# Substitutions in a nanobody against a DUF4426 protein

The target is a DUF4426 domain-containing protein from Betaproteobacteria: MPRLISRSLALLALFALATSAPAAGNLAPQTSSQSSVTVKVTPQSLAGAEWAFELVFDTHTQDLKDEPLNSAVLVVDGGAPSAATDWKGDAPGGHHRKGVLRFKAPPGSAANVELRLKRPAESAPRVFRWQLR

The starting nanobody, numbered sequentially and not by an antibody scheme, is: QVQLQESGGGLVQAGGSLRLSCAVSGITVRLYLMYWYRQAPGKQRELVAIINLNGRTSYADSAKGRFTISRDNTKNTVYLQMDNLKPEDTAVYYCNALGFRGEYWGQGTQVTVSS

In silico complex, binder last:
Amino acid sequence: MPRLISRSLALLALFALATSAPAAGNLAPQTSSQSSVTVKVTPQSLAGAEWAFELVFDTHTQDLKDEPLNSAVLVVDGGAPSAATDWKGDAPGGHHRKGVLRFKAPPGSAANVELRLKRPAESAPRVFRWQLR
Amino acid sequence: QVQLQESGGGLVQAGGSLRLSCAVSGITVRLYLMYWYRQAPGKQRELVAIINLNGRTSYADSAKGRFTISRDNTKNTVYLQMDNLKPEDTAVYYCNALGFRGEYWGQGTQVTVSS
């Protein structure tokens, strides 16, 4: 009599692998107001090979001469800091400046994102944080 | 323990040159944004120069064309070459590091430019 080989349905269900897009946590703009200058940072894309942040600087009293390409550091999950790779925005000067700052995306998934920006007239950096998971 | 120690300050006549050094221990300068700041008596501390992790540099308007920031990763040291010095450059010059472990300051070195 032939024996039935009962195979459990223990599928190696590759349970739906971490979603192809990371679940966006709170990507809301982060705003820092001090020293008569407001800086708003809005993540535009944190899902591809290149991460992008919109920066908006506003003041009633200062001439905004920041060079964001050279004055920002990105830290993800406490890892090694990264320099920005590109800045496309308003030229230095004036009371309102807007642009997009780009970084290479770090490897792997990200939970905590921190952007640190040192303004030329300020002795302490401004820090912007997002929790993505 | 992180230490940033500036040296190379002193008295110099207008039109002269100085090279400041910032010797760093406890962190690797390659992984930090490195800055020079200065503070004249009675004035706020102001940015002079930046060198980022990729070696790109940026300068305050008052320093452009006269000052050069550089970094030697093998000596873990940052430099500020100051040329064509003016009395207005008289200040205490500070080295500053910003990175993932926070922010560190040196004690400063005095630069005095006589007319």

All structures and binding effects here are computed estimates, untested by experiment.

## L31Y/L98F/E103D

The binder's Leu31 in CDR1 becomes tyrosine, while Leu98 and Glu103 in CDR3 become phenylalanine and aspartate. Their original contacts are unknown because the starting design cannot be placed reliably on the target. Is this variant a stronger binder?

Yes, it is predicted to be far stronger, and all three substitutions carry forward. Phe98 lies against the target's Arg116, Leu117, Lys118 and Pro125, Asp103 forms a salt bridge with target Lys118, and Tyr31 grazes target Pro81. A ring and a carboxylate plausibly suit these long, basic side chains, though this design cannot separate their contributions.

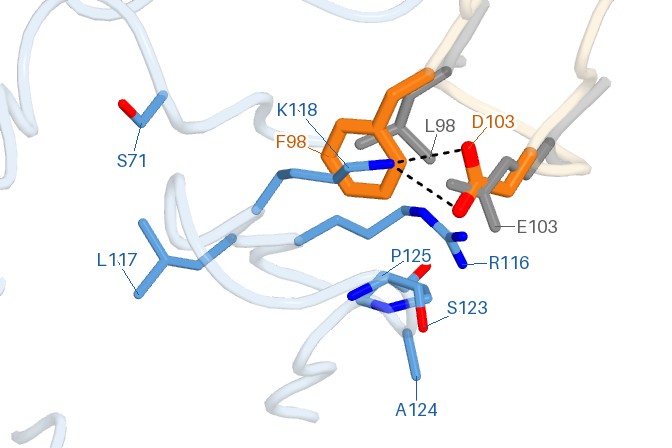
L98F and E103D are shown with old side chains in gray, new ones in orange and target residues, including Arg116, Lys118 and Pro125, in blue. These views use one predicted model apiece and draw its polar contacts as dashes; the description keeps to bonds found in a majority of the models.

## Y31L

Binder Tyr31, which grazes target Pro81, returns to leucine. Is my colleague correct that this variant binds more poorly than the best design so far?

No, predicted binding is comparable, and Tyr31 stays. Leucine brushes the same proline, and binder Trp105 gains contact with target Ser123. The earlier gain therefore seems to come from the CDR3 pair.

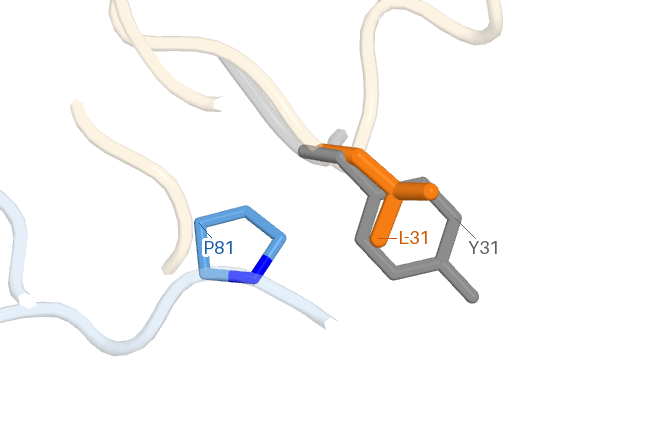
Y31L is shown beside target Pro81.

## L53F/R56N

In the binder's CDR2, Leu53 rests against target Pro81, Ser82 and Ala83, and Arg56 against target Leu69. What happens to binding when they become phenylalanine and asparagine, respectively?

It is predicted to fall sharply, and the pair is dropped. No reliable binding arrangement emerges. The ring may be too bulky, or asparagine too short to reach target Leu69, but neither substitution is tested alone.

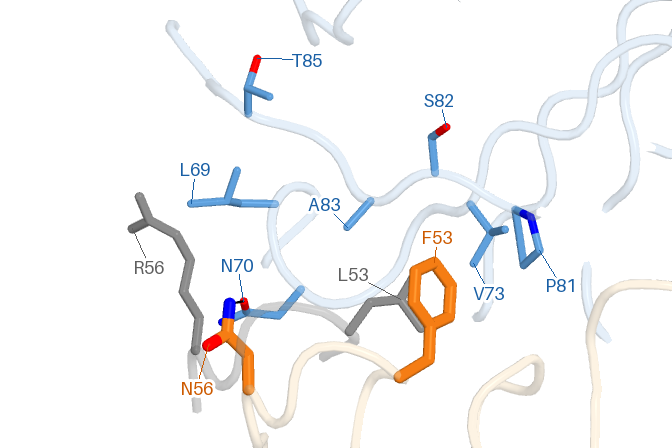
L53F and R56N are shown with target Leu69, Pro81, Ser82 and Ala83.

## L33F/G99D

Binder Leu33, which contacts target Ser71, Ala72 and Val73, becomes phenylalanine. Binder Gly99, whose backbone hydrogen-bonds to target Arg116, becomes aspartate. Is this variant a weaker or stronger partner?

Much weaker, the predictions suggest, so neither substitution is kept. The nanobody has no convincing position on the target. Phenylalanine could crowd a close fit, or losing glycine could strain the loop despite the attraction aspartate might have for arginine.

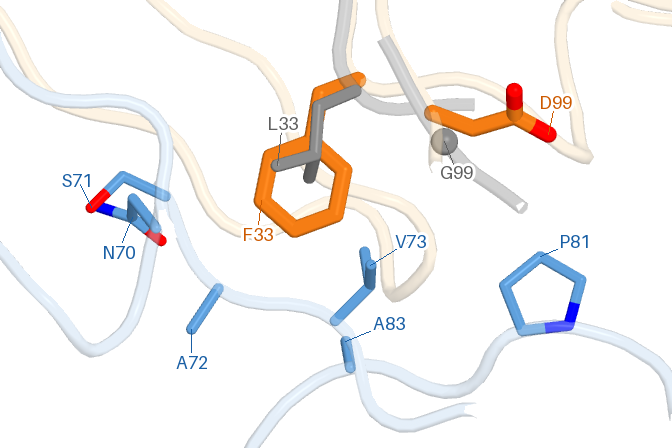
L33F and G99D are shown with target Ser71, Ala72 and Val73.

## S58T

Ser58 in the binder's CDR2 makes only glancing contact with target Glu67 and Asn70. Does threonine here make a better binder?

No, it is predicted to be about the same, and serine remains. Thr58 hydrogen-bonds to both target residues and sits against Glu67. The new bonds may do little more than replace bonds to water.

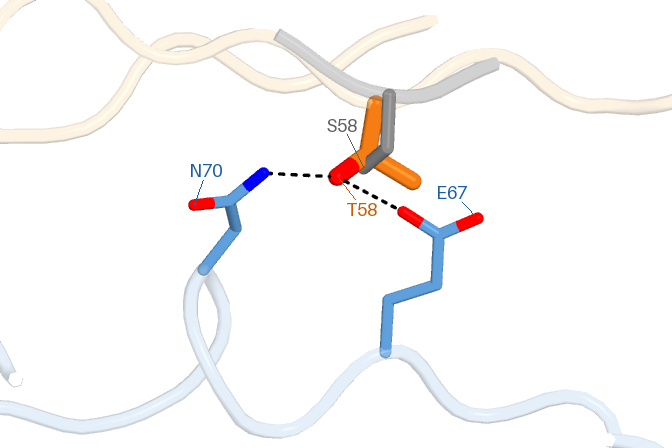
S58T is shown with target Glu67 and Asn70.

## N54V/S58T

Binder Asn54, which skims target Ala83 and Ala84, becomes valine. Binder Ser58, lightly touching target Glu67 and Asn70, again becomes threonine. Put plainly, does the pair help or harm binding?

It helps, according to the prediction, and both substitutions carry forward. Val54 settles against target Ala83, and Thr58 bonds as before. Binder Arg56 gains a hydrogen bond to the backbone of target Ala84, while target Lys118 gains close contact with binder Asp103 and loses it with binder Tyr35. Since S58T alone changes little, valine probably makes the difference, at least alongside threonine, by matching a nonpolar side chain to alanine.

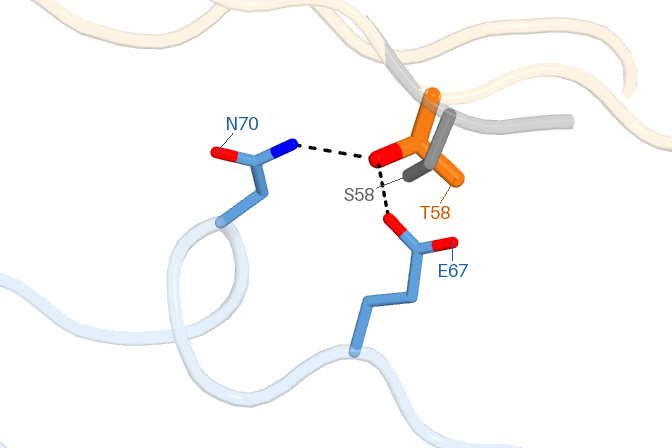
The S58T substitution of this pair is shown with target Glu67 and Asn70.

## L53V/R56E/T57S

Binder Leu53, now against target Val73, Pro81 and Ser82, becomes valine. Binder Arg56, which meets target Leu69 and the Ala84 backbone, becomes glutamate, and binder Thr57, just reaching target Asn70, becomes serine. Is this variant a stronger binder?

No, it is predicted to be far weaker and is set aside. With no dependable complex to inspect, the cause is uncertain. Valine may underfill the nonpolar patch, and glutamate cannot donate a hydrogen bond as arginine does.

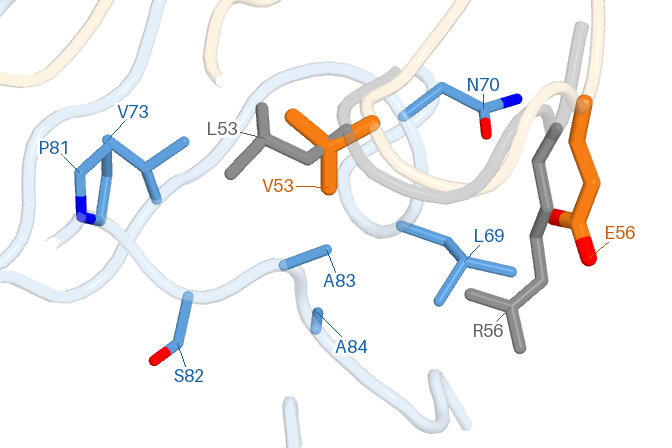
L53V and R56E are shown with target Leu69, Val73, Pro81 and Ala84.

## F98E

Binder Phe98, lying across target Arg116, Leu117, Lys118 and Pro125, becomes glutamate. My colleague expects poorer binding than in the best design so far; do you agree?

Yes, the prediction backs your colleague by a wide margin, and Phe98 stays. The variant cannot be placed with confidence. Although the patch is basic, covering its nonpolar atoms seems to matter more than adding an opposite charge.

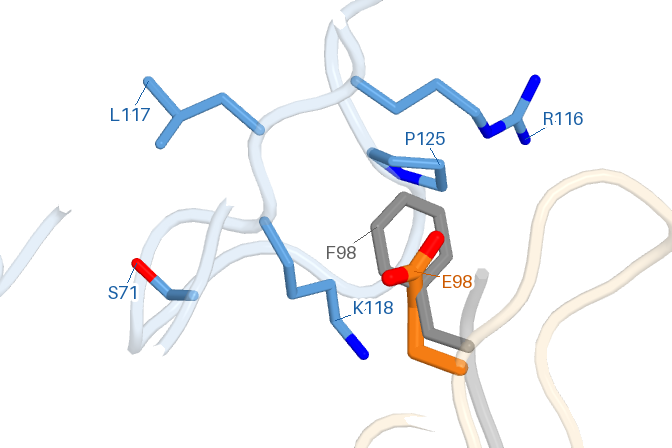
F98E is shown with target Arg116, Leu117, Lys118 and Pro125.

## Y31M/T58R/F98E

Binder Tyr31, now resting on target Pro81, becomes methionine. Binder Thr58, hydrogen-bonded to target Glu67 and Asn70, becomes arginine, and binder Phe98, covering target Arg116 to Lys118 and Pro125, becomes glutamate. What happens to binding?

It is expected to drop steeply, and none of the three is retained. Met31 contacts target Ala80 and Pro81, Arg58 forms a salt bridge with target Glu67, and Glu98 forms one with target Arg116. However, position 98 no longer covers target Leu117 or Lys118, and binder Tyr37 and Val54 lose their contacts with target Pro120 and Ala83, respectively. Given the result for F98E alone, the new salt bridges probably cannot make up for the missing ring.

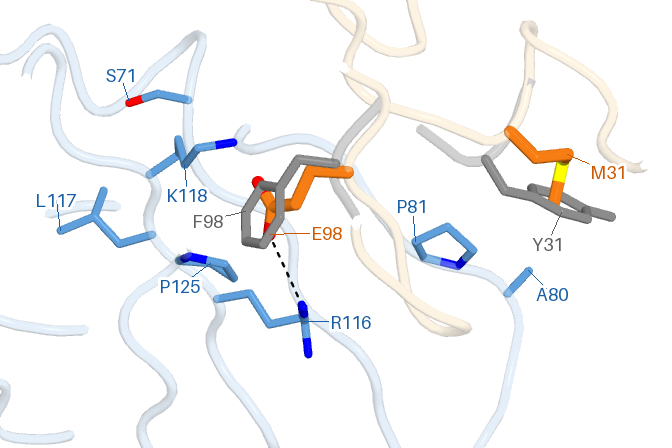
F98E and Y31M are shown with target Ala80, Pro81, Arg116 and Pro125.

## V29F

Val29 in the binder's CDR1 has no consistent contact with the target. With phenylalanine here, is the nanobody a weaker or stronger partner?

Far stronger, the predictions suggest, and Phe29 carries forward. It makes no lasting target contact either. Elsewhere, binder Tyr35 regains target Lys118, and binder Tyr37 stops resting on target Pro120. These contacts do not explain so large a gain, though the ring might help shape the binder's own loops.

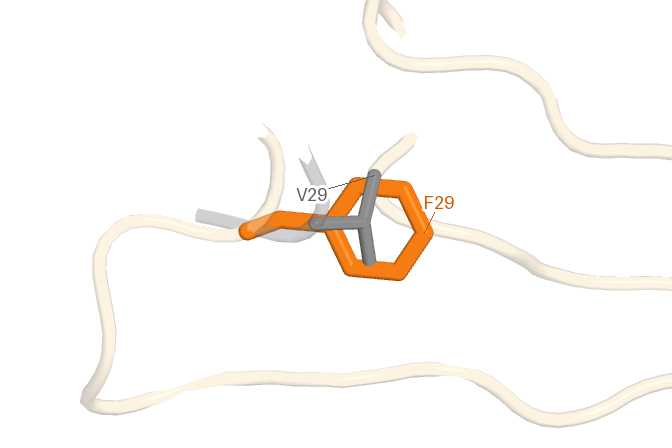
V29F is shown with no target residue near enough to draw.

## D103R

Binder Asp103 forms a salt bridge with target Lys118 and touches target Pro125. Does arginine here make a better binder?

No, a much worse one is predicted, so aspartate stays. Arg103 leans on target Ser123 and hydrogen-bonds to its backbone, but the salt bridge is gone, as is the bond from binder Asn52 to target Asn70. Replacing the lysine's acidic partner with another positive charge is the likely cost.

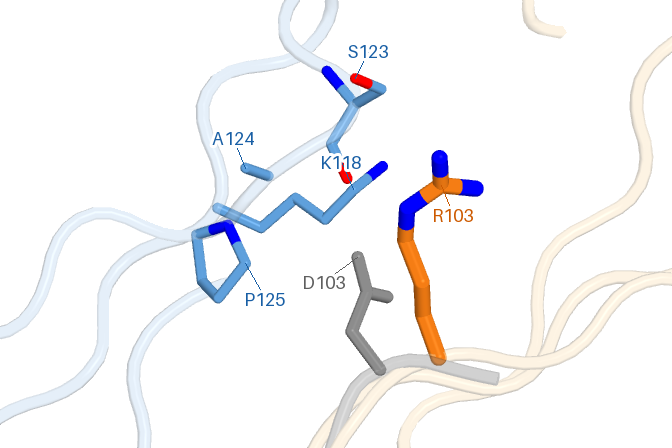
D103R is shown with target Lys118, Ser123 and Pro125.

## N52L/G99E

Binder Asn52, which touches and hydrogen-bonds to target Asn70, becomes leucine. Binder Gly99, bonded through its backbone to target Arg116, becomes glutamate. In plain terms, does this help or harm binding?

It harms predicted binding greatly, and both are discarded. No trustworthy complex emerges. Leucine's side chain cannot hydrogen-bond, and position 99 may lack room for a side chain. Both designs with an acid there fare poorly, but each includes another substitution that could be responsible.

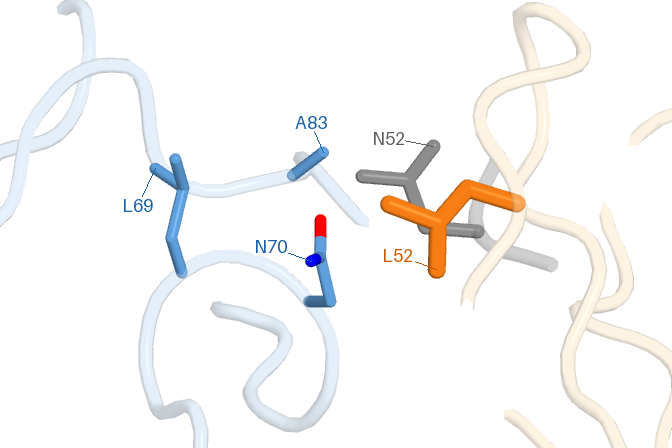
N52L is shown with target Leu69, Asn70 and Ala83.

## F98L

Binder Phe98, spanning target Arg116, Leu117, Lys118 and Pro125, reverts to leucine. Is this variant a stronger binder?

No, it is computed to be much weaker, and Phe98 is kept. Leucine reaches only target Lys118 and Pro125, and binder Asn52 loses its hydrogen bond to target Asn70. Together with F98E, this suggests that the site needs the breadth of the ring as well as its nonpolar character.

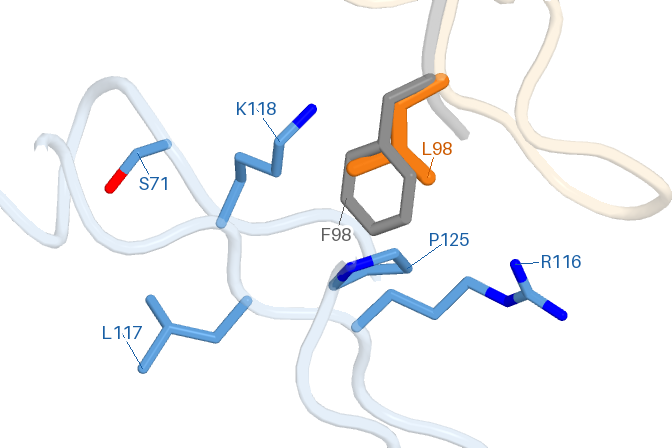
F98L is shown with target Arg116, Leu117, Lys118 and Pro125.

## T57A

Binder Thr57, whose backbone now hydrogen-bonds to target Asn70, becomes alanine. Is it true, as my colleague thinks, that this weakens binding?

No, modeled binding is comparable, and the best design so far is unchanged. Ala57 keeps the bond, which probably explains the tolerance, since a backbone interaction need not depend on the side chain.

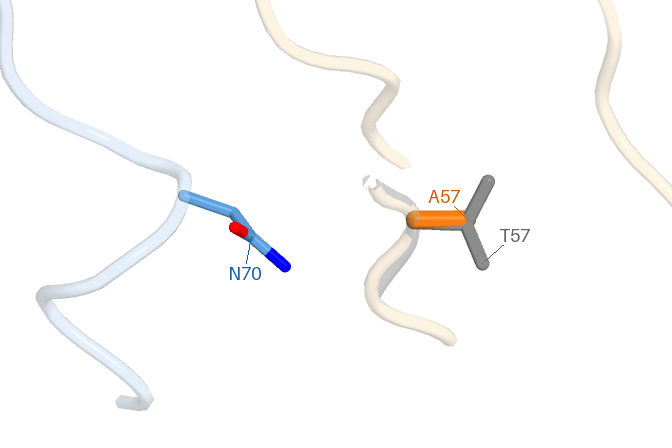
T57A is shown beside target Asn70.

## T57K/N96S

Binder Thr57, with its backbone bond to target Asn70, becomes lysine. Asn96 in the binder's CDR3, hydrogen-bonded to target Lys118, becomes serine. What happens to binding?

It is predicted to stay about level, and neither substitution is adopted. Both new residues only brush those partners. Binder Leu33 loses target Ser71 and Val73, and binder Tyr35 loses target Lys118. Meanwhile, binder Leu33 and Arg56 gain contact with target Asn70, and binder Tyr37 with target Pro120. The gains may offset the losses.

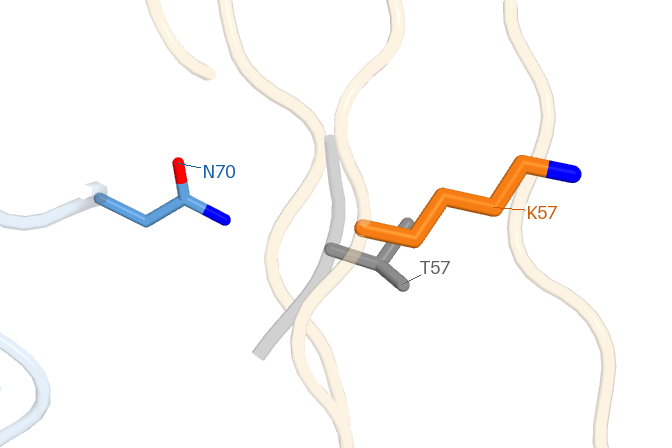
T57K is shown beside target Asn70.

## L53E/R101S

Binder Leu53, nestled against target Val73, Pro81, Ser82 and Ala83, becomes glutamate. Arg101 in the binder's CDR3, in marginal contact with target Gly78 and Arg116, becomes serine. Is this variant a weaker or stronger partner?

Far weaker, by prediction, and it is not kept. Its position on the target is unresolved. A charge on that largely nonpolar patch is a plausible cause, although R101S may contribute.

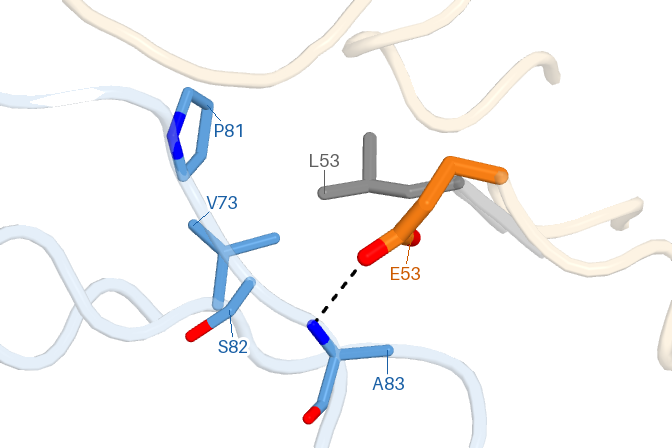
L53E is shown with target Val73, Pro81, Ser82 and Ala83.

## V29F/L31Y/N54V/S58T/L98F/E103D

The best design overall carries these six substitutions, has a confidently modeled interface and is predicted to bind far better than the start: QVQLQESGGGLVQAGGSLRLSCAVSGITFRYYLMYWYRQAPGKQRELVAIINLVGRTTYADSAKGRFTISRDNTKNTVYLQMDNLKPEDTAVYYCNAFGFRGDYWGQGTQVTVSS

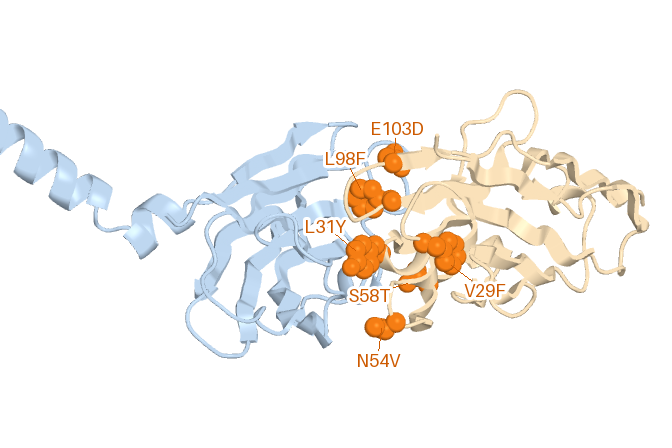
The final complex shows the target in pale blue, the binder in pale orange and side chains that differ from the start as orange spheres.

## What this target wants from a binder

The predictions most clearly favor phenylalanine at binder position 98, covering target Arg116 to Lys118 and Pro125, and aspartate at 103, paired with target Lys118. They disfavor leucine or glutamate at 98 and arginine at 103. They also strongly favor phenylalanine at binder position 29, apparently through an indirect effect.

In the binder's CDR2, the favored design sets nonpolar Leu53 and Val54 against the target patch around Val73, Pro81 and Ala83, with binder Asn52 bonding to target Asn70 and binder Arg56 lying on target Leu69. Every design that replaces binder Leu33, Asn52, Leu53, Arg56, Gly99 or Arg101 is predicted to bind much worse, so keeping them is prudent, although none is changed alone. Binder positions 31, 57, 58 and 96 appear to tolerate some variation. Overall, the predictions favor preserving nonpolar coverage and the salt bridge to target Lys118 over trading them for new polar contacts.